Antibody variants against a pentapeptide repeat-containing protein from Hyphomicrobiales

Target sequence: MAPFFLGNTFLPAFREANLEGADFSHCNVKTSDFSRANLALATFFGSAIDAAVFDGADLTGTIFEGASAFGYVFGKGELPPR

Starting antibody Fv, numbered sequentially along each chain: VH: QVQLQESGPGLVAPSQSLSITCTVSGFSLSSAYVNWVRQPPGKGLEWLGMIDPDGDTAYNSALKSRLSISKDNSKSQVFLKMNSLHTDDTARYYCARGHNNGLDYWGQGTTVTVSS VL: DIVLTQSPASLSASVGETVTITCRASGNLKKFVAWYQQKQGKSPQLLVYYASKLADGVPSRFSGSGSGTQYSLKINSLQPDDFGSYYCQHLGYLQTFGGGTKLEIK

The two are predicted to dock like this:
Amino acid sequence: MAPFFLGNTFLPAFREANLEGADFSHCNVKTSDFSRANLALATFFGSAIDAAVFDGADLTGTIFEGASAFGYVFGKGELPPR
Amino acid sequence: QVQLQESGPGLVAPSQSLSITCTVSGFSLSSAYVNWVRQPPGKGLEWLGMIDPDGDTAYNSALKSRLSISKDNSKSQVFLKMNSLHTDDTARYYCARGHNNGLDYWGQGTTVTVSS
Amino acid sequence: DIVLTQSPASLSASVGETVTITCRASGNLKKFVAWYQQKQGKSPQLLVYYASKLADGVPSRFSGSGSGTQYSLKINSLQPDDFGSYYCQHLGYLQTFGGGTKLEIK
């Protein structure tokens, strides 16, 4: 079972949150707002990230392998554009 | 094989509603995006709306008050309804699959003429 | 809403020439851009997705590039079969097409 946020997209904005090492693998985080969050070493492996916002976020070592946005699947080491 | 096929009424009177069905095969609607796009004769492509795998919809903002998109995953069908038709709504109507962030398969389209 | 301005609206070029079509956006598209070819009387065909990735079966003389608010489709060594219309598209929950470019081969 993968951890996720129920009800997708309308749940909390994570703006400026400290989410270092957080595990969003296989989660549905569509439209979630991670602007300027600390996501260093977090993982979005296999997650749904349609319209999620990462502007200004720290993505150092953050994993997006297998995450998808509008059907585009990110590869190993690939980051969403900020 | 991935296929999409539109079925619509052909000729519709102004002020009435348009209903078009997109029947799909070769993929599951529970994991796919389906978009509706129209093209008036001799003109460019206009996005109408889409329905995502979860059933969430989005619409062209200029047309939103007249549009409704729904689907039946078990029947492999996506539905477009447009109310309050004008002659300017005369176009070829397409459904297309969204995959890899592109519309990779398109139906052949169905022509709808809005005329008295 | 995002506005896409596609240029040129039309062009003519000779077989063997290289052409570039541009798509400028009113906001950052974050590479969620696709390019389509539409031949007379046919449905559009996907050429490029995610700004620069070539769709299956598309000849390598087609290429996409760009980031942020500006994207381009380049066609090297034009062939007679390349005549038709080309469209850029932004793909998200709210989507829009560029106005199109009609390419005529001399």

Every structure and binding outcome here was predicted by computation, and none was measured.

With heavy-chain Tyr33Phe and light-chain Tyr49Phe/Tyr50Lys, the target was predicted to be held far more weakly than by the starting template. Heavy-chain Tyr33 had hydrogen-bonded to target Asp50 and packed against Phe70, while both light-chain tyrosines lay against target Tyr72. Phenylalanine lacks the hydroxyl for that bond, but no reliable pose emerged to show which swap mattered.

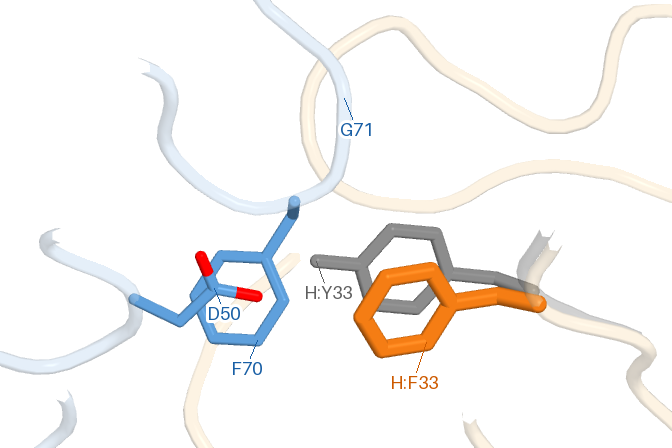
Heavy-chain Tyr33Phe, overlaid on the template's pose near target Asp50, Phe70 and Gly71, with the old side chain gray, the new orange and the target blue. Only one of the repeated predictions is pictured each time, with dashes for its possible hydrogen bonds; the description keeps to bonds found in a majority of the models.

Heavy-chain Asp56Asn/Asn100Ser with light-chain Phe32Leu seemed to leave predicted affinity much lower. The swaps removed a charge paired with target Lys30 and a ring resting on Ala69, whereas Asn100 had only grazed the target. The variant's placement was uncertain.

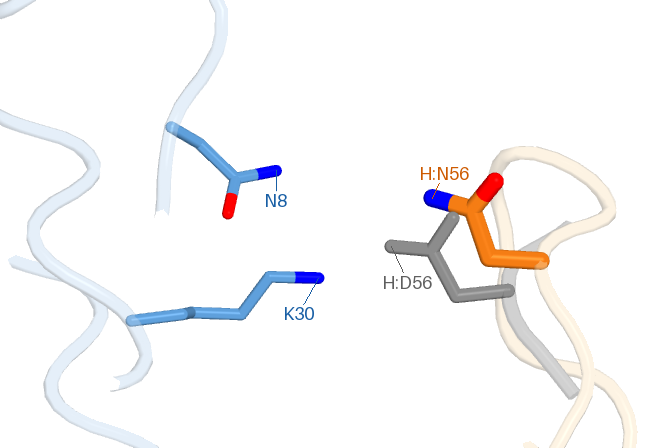
Heavy-chain Asp56Asn, overlaid on the template's pose near target Asn8 and Lys30.

Computed binding strength for heavy-chain Asn100Ser/Asn101Asp with light-chain Phe32Tyr/Gln95His was far below the template's. Asn101, in CDR-H3, had formed a backbone-to-backbone hydrogen bond with target Phe70, and Gln95 had no lasting contact. A charge beside that nonpolar patch may have been costly, though no dependable pose supported this.

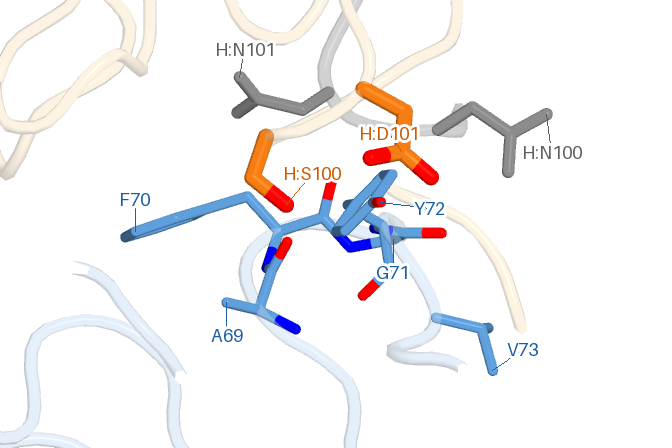
Heavy-chain Asn100Ser/Asn101Asp, overlaid on the template's pose along target Ala69 to Val73.

Modelled binding after heavy-chain Asn101Phe and light-chain Lys30Leu/Lys31Leu/Tyr50His moved sharply downward. Light-chain Lys30 had formed a salt bridge with target Asp55, which leucine cannot do, and Lys31 and Tyr50 had rested on Pro81 and Tyr72. The new contacts could not be resolved.

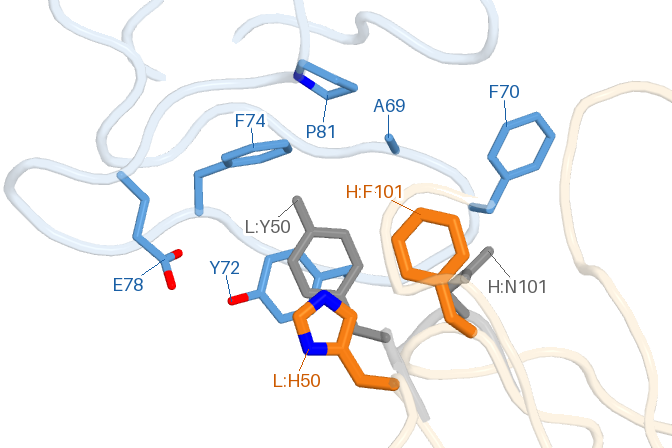
Heavy-chain Asn101Phe and light-chain Tyr50His near target Ala69, Phe70, Tyr72 and Pro81.

For heavy-chain Tyr33Asp/Asn101Lys with light-chain Tyr49Glu, predicted binding was much lower. Charges replaced neutral residues that had met target Phe70 and Tyr72, and heavy-chain Asp33 might have repelled target Asp50. With no trustworthy pose, this remained an inference.

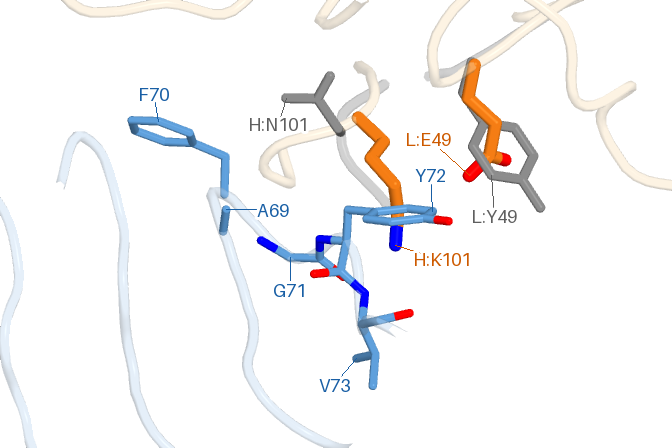
Heavy-chain Asn101Lys and light-chain Tyr49Glu, overlaid on the template's pose along target Ala69 to Val73.

With heavy-chain Thr57Pro/Asn101Gly and light-chain Lys30Arg, the target was expected to be held about equally tightly. Gly101 kept the backbone bond to target Phe70, which needed no side chain, and position 57 stayed out of contact. Arg30 preserved the salt bridge to target Asp55 and added packing on Val53. Light-chain contacts with target Phe70, Tyr72 and Phe74 grew, but heavy-chain Asp54 lost its pairing with target Lys30. The starting design remained the template.

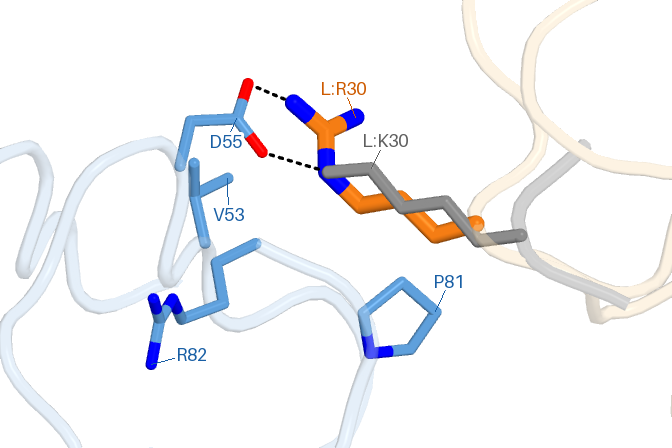
Light-chain Lys30Arg near target Val53, Asp55, Pro81 and Arg82.

Heavy-chain His99Glu/Asn101Met with light-chain Phe32Tyr appeared to raise predicted affinity, and this variant became the template. Met101 kept the backbone bond and added packing on target Ala69 and Tyr72, a plausible fit for a flexible, nonpolar side chain. Light-chain residue 32 shifted from target Ala69 to Pro81, which light-chain Lys30 also reached. Glu99, replacing a histidine without steady contacts, only brushed the target. No swap could be credited alone.

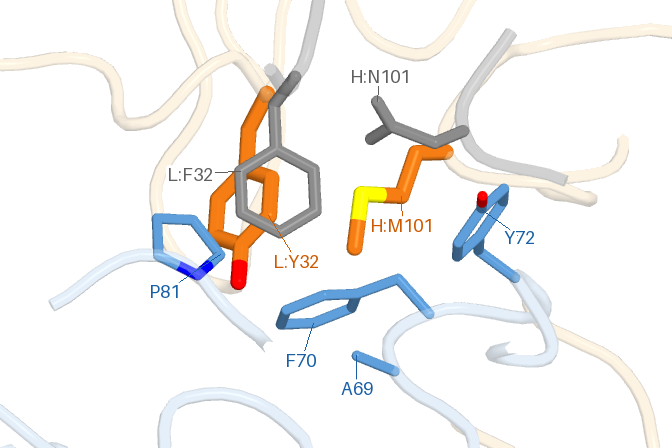
Heavy-chain Asn101Met and light-chain Phe32Tyr near target Ala69, Phe70, Tyr72 and Pro81.

Predicted binding strength for heavy-chain Tyr33Val with light-chain Tyr50Asn/Leu94Pro fell far short of the template's. Smaller residues replaced the rings that had met target Asp50, Phe70 and Tyr72. Leu94 had made no steady contact, though proline might have distorted CDR-L3. The model settled on no pose.

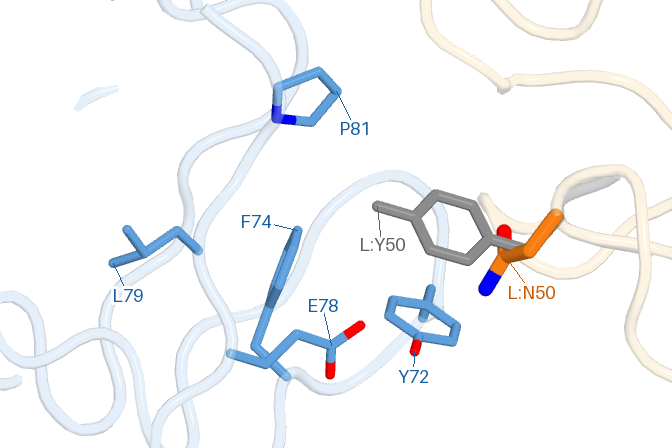
Light-chain Tyr50Asn, overlaid on the template's pose near target Tyr72, Phe74 and Pro81.

In the model, binding after heavy-chain Asp54Thr and light-chain Gly92Val/Tyr93Asp dropped steeply. Asp54 had bonded to target Asn28 and Lys30, but threonine reached neither, and heavy-chain Asp56 lost its salt bridge too. Tyr93 had covered target Thr31, Asp50, Ala51 and Phe70, whereas aspartate only skimmed Ala51. Val92 lost glycine's faint touch on Phe70. New packing elsewhere on target Phe70 and Gly71 apparently did not compensate.

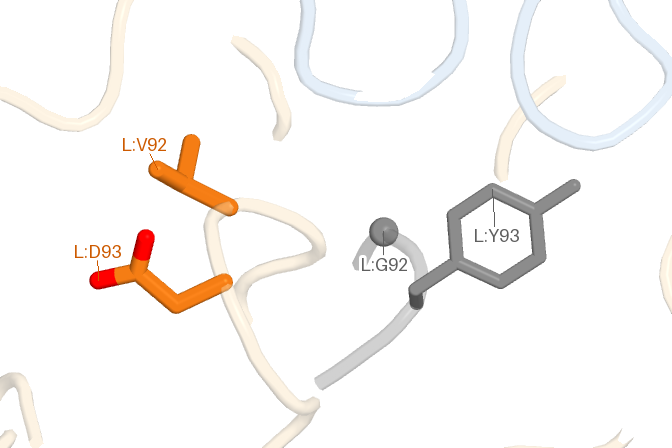
Light-chain Gly92Val/Tyr93Asp, with the old binder overlaid on the new pose and no target residue near enough to draw.

For heavy-chain Thr57Ile with light-chain Lys31Gln/Tyr93Leu, computed binding was higher, and the swaps were carried forward. Ile57 now grazed target Phe5 and Gly7, and Gln31 packed on Pro81, where Lys31 had by then lost contact. Leu93 kept target Thr31 and Ala51 but gave up Asp50 and Phe70. Light-chain Leu91 and a new hydrogen bond from heavy-chain Tyr33 to the Phe70 backbone perhaps made up for this, although light-chain Tyr49 left target Tyr72.

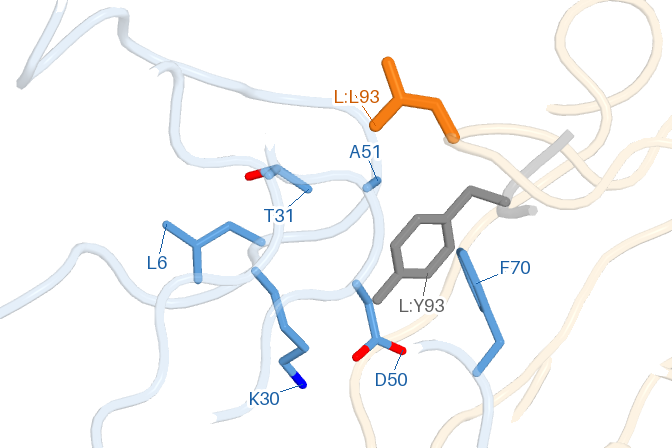
Light-chain Tyr93Leu near target Leu6, Lys30, Thr31, Asp50, Ala51 and Phe70.

With heavy-chain Ser30Thr/Gly98Leu and light-chain Leu93Tyr, the predicted hold on the target was about as tight as before, and the template stayed. Leu98 reached target Phe70, as glycine had not, while heavy-chain position 30 remained out of contact. Tyr93 regained target Asp50 and Phe70 and hydrogen-bonded to Lys30. However, the pose shifted, and the recent Phe70 contacts from heavy-chain Tyr33 and light-chain Leu91 vanished, possibly cancelling the gains.

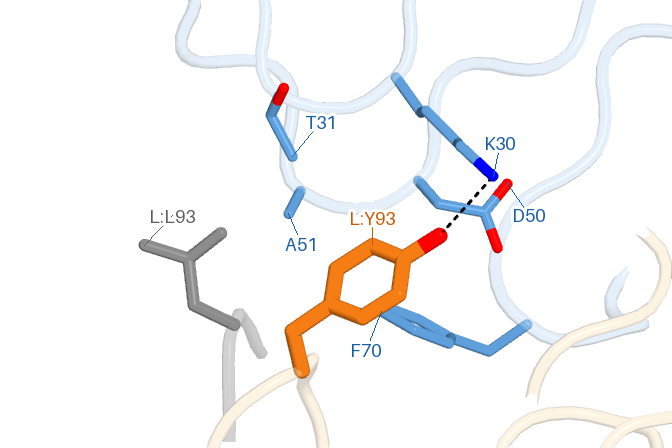
Light-chain Leu93Tyr near target Lys30, Thr31, Asp50, Ala51 and Phe70.

Heavy-chain Gly98Leu/Met101Leu with light-chain Leu91Ile/Leu93Tyr seemed to leave modelled affinity higher, giving a new template. All the new residues packed on target Phe70. Leu101 traded target Ala69 for that ring while keeping Tyr72 and the backbone bond, and Tyr93 extended to Leu6 and Asp50. Heavy-chain Tyr33 lost its bond to the Phe70 backbone, and light-chain Gln31 left Pro81. Since Gly98Leu and Leu93Tyr had also appeared in the preceding variant, the gain probably depended on the combination enclosing Phe70.

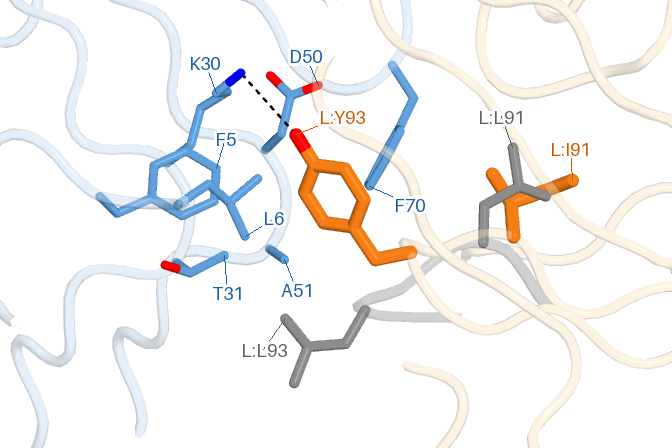
Light-chain Leu91Ile/Leu93Tyr near target Leu6, Thr31, Asp50, Ala51 and Phe70.

Binding strength for heavy-chain Tyr33Thr/Asp52Gly/Glu99Ser was computed to be far lower than for the template. The swaps removed the tyrosine spanning target Asp50 and Phe70 and a carboxylate paired with Lys30. These were likelier causes than the marginal Glu99, but the pose was too uncertain to tell.

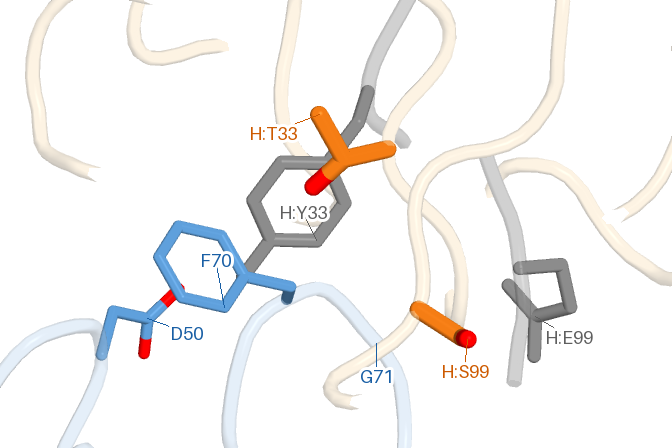
Heavy-chain Tyr33Thr/Glu99Ser near target Asp50, Phe70 and Gly71.

According to the model, binding after heavy-chain Asp52Trp and light-chain Tyr32Phe/Ile91Tyr moved downward. Trp52 replaced a salt bridge to target Lys30 with packing on Lys30 and Phe70. Light-chain Phe32 and Tyr91 still met target Pro81 and Phe70, respectively, but Tyr93 lost Asp50 and Ala51, and Lys53 lost Tyr72. The larger rings may have crowded the site, despite some new contacts elsewhere.

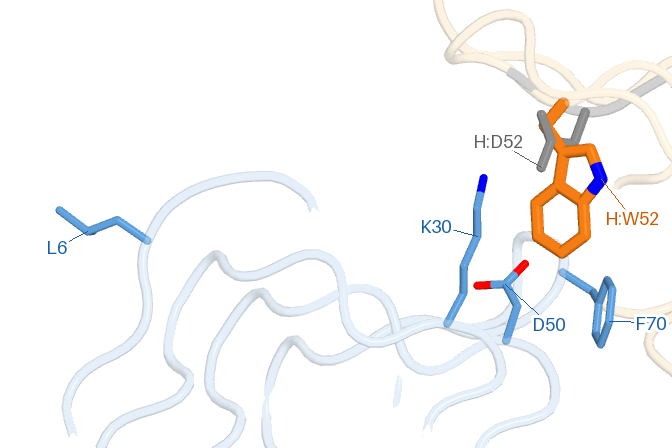
Heavy-chain Asp52Trp near target Leu6, Lys30, Asp50 and Phe70.

For heavy-chain Tyr33Leu with light-chain Tyr32His/Gly92Arg, expected binding was much lower. Leu33 still packed on target Phe70 but could not hydrogen-bond to Asp50. His32 moved from target Pro81 to Phe70, and Arg92, like the glycine, made only glancing contact. Heavy-chain Asp54 lost target Asn28, and light-chain Tyr93 lost Asp50 and Ala51, suggesting wider disruption.

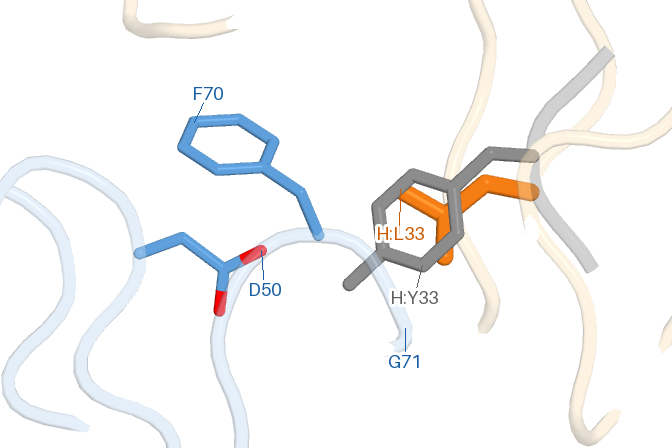
Heavy-chain Tyr33Leu near target Asp50, Phe70 and Gly71.

The best design carried heavy-chain Thr57Ile/Gly98Leu/His99Glu/Asn101Leu and light-chain Lys31Gln/Phe32Tyr/Leu91Ile. It had a confidently modelled interface and was predicted to bind far better than the start.

Final sequence: VH: QVQLQESGPGLVAPSQSLSITCTVSGFSLSSAYVNWVRQPPGKGLEWLGMIDPDGDIAYNSALKSRLSISKDNSKSQVFLKMNSLHTDDTARYYCARLENLGLDYWGQGTTVTVSS VL: DIVLTQSPASLSASVGETVTITCRASGNLKQYVAWYQQKQGKSPQLLVYYASKLADGVPSRFSGSGSGTQYSLKINSLQPDDFGSYYCQHIGYLQTFGGGTKLEIK

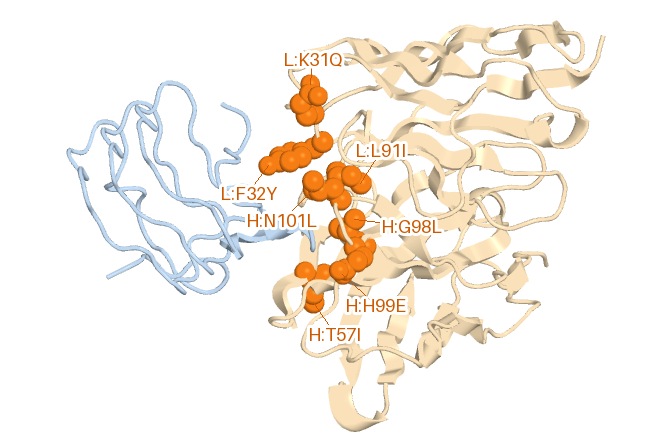
The final complex, with the target pale blue, the binder pale orange and side chains differing from the start as orange spheres.

The predictions favored a nonpolar enclosure for target Phe70, built from heavy-chain Tyr33, Met50, Leu98 and Leu101 and light-chain Ile91 and Tyr93. Heavy-chain position 101 also supplied a backbone hydrogen bond and did best with methionine or leucine. Light-chain position 93 accepted tyrosine or leucine. Around this core, the models favored heavy-chain Asp52, Asp54 and Asp56 facing target Lys30, the heavy-chain Tyr33 hydroxyl at target Asp50, and a positive light-chain residue 30 at target Asp55. Light-chain Tyr50 and Lys53 covered target Tyr72, and light-chain Tyr32 covered Pro81.

The predictions argued against replacing heavy-chain Tyr33 or light-chain Tyr50, removing the aspartates around target Lys30, placing a charge at heavy-chain 101 or light-chain 93, or enlarging light-chain Gly92. Each of those swaps came with others, so these cautions rested on patterns across variants.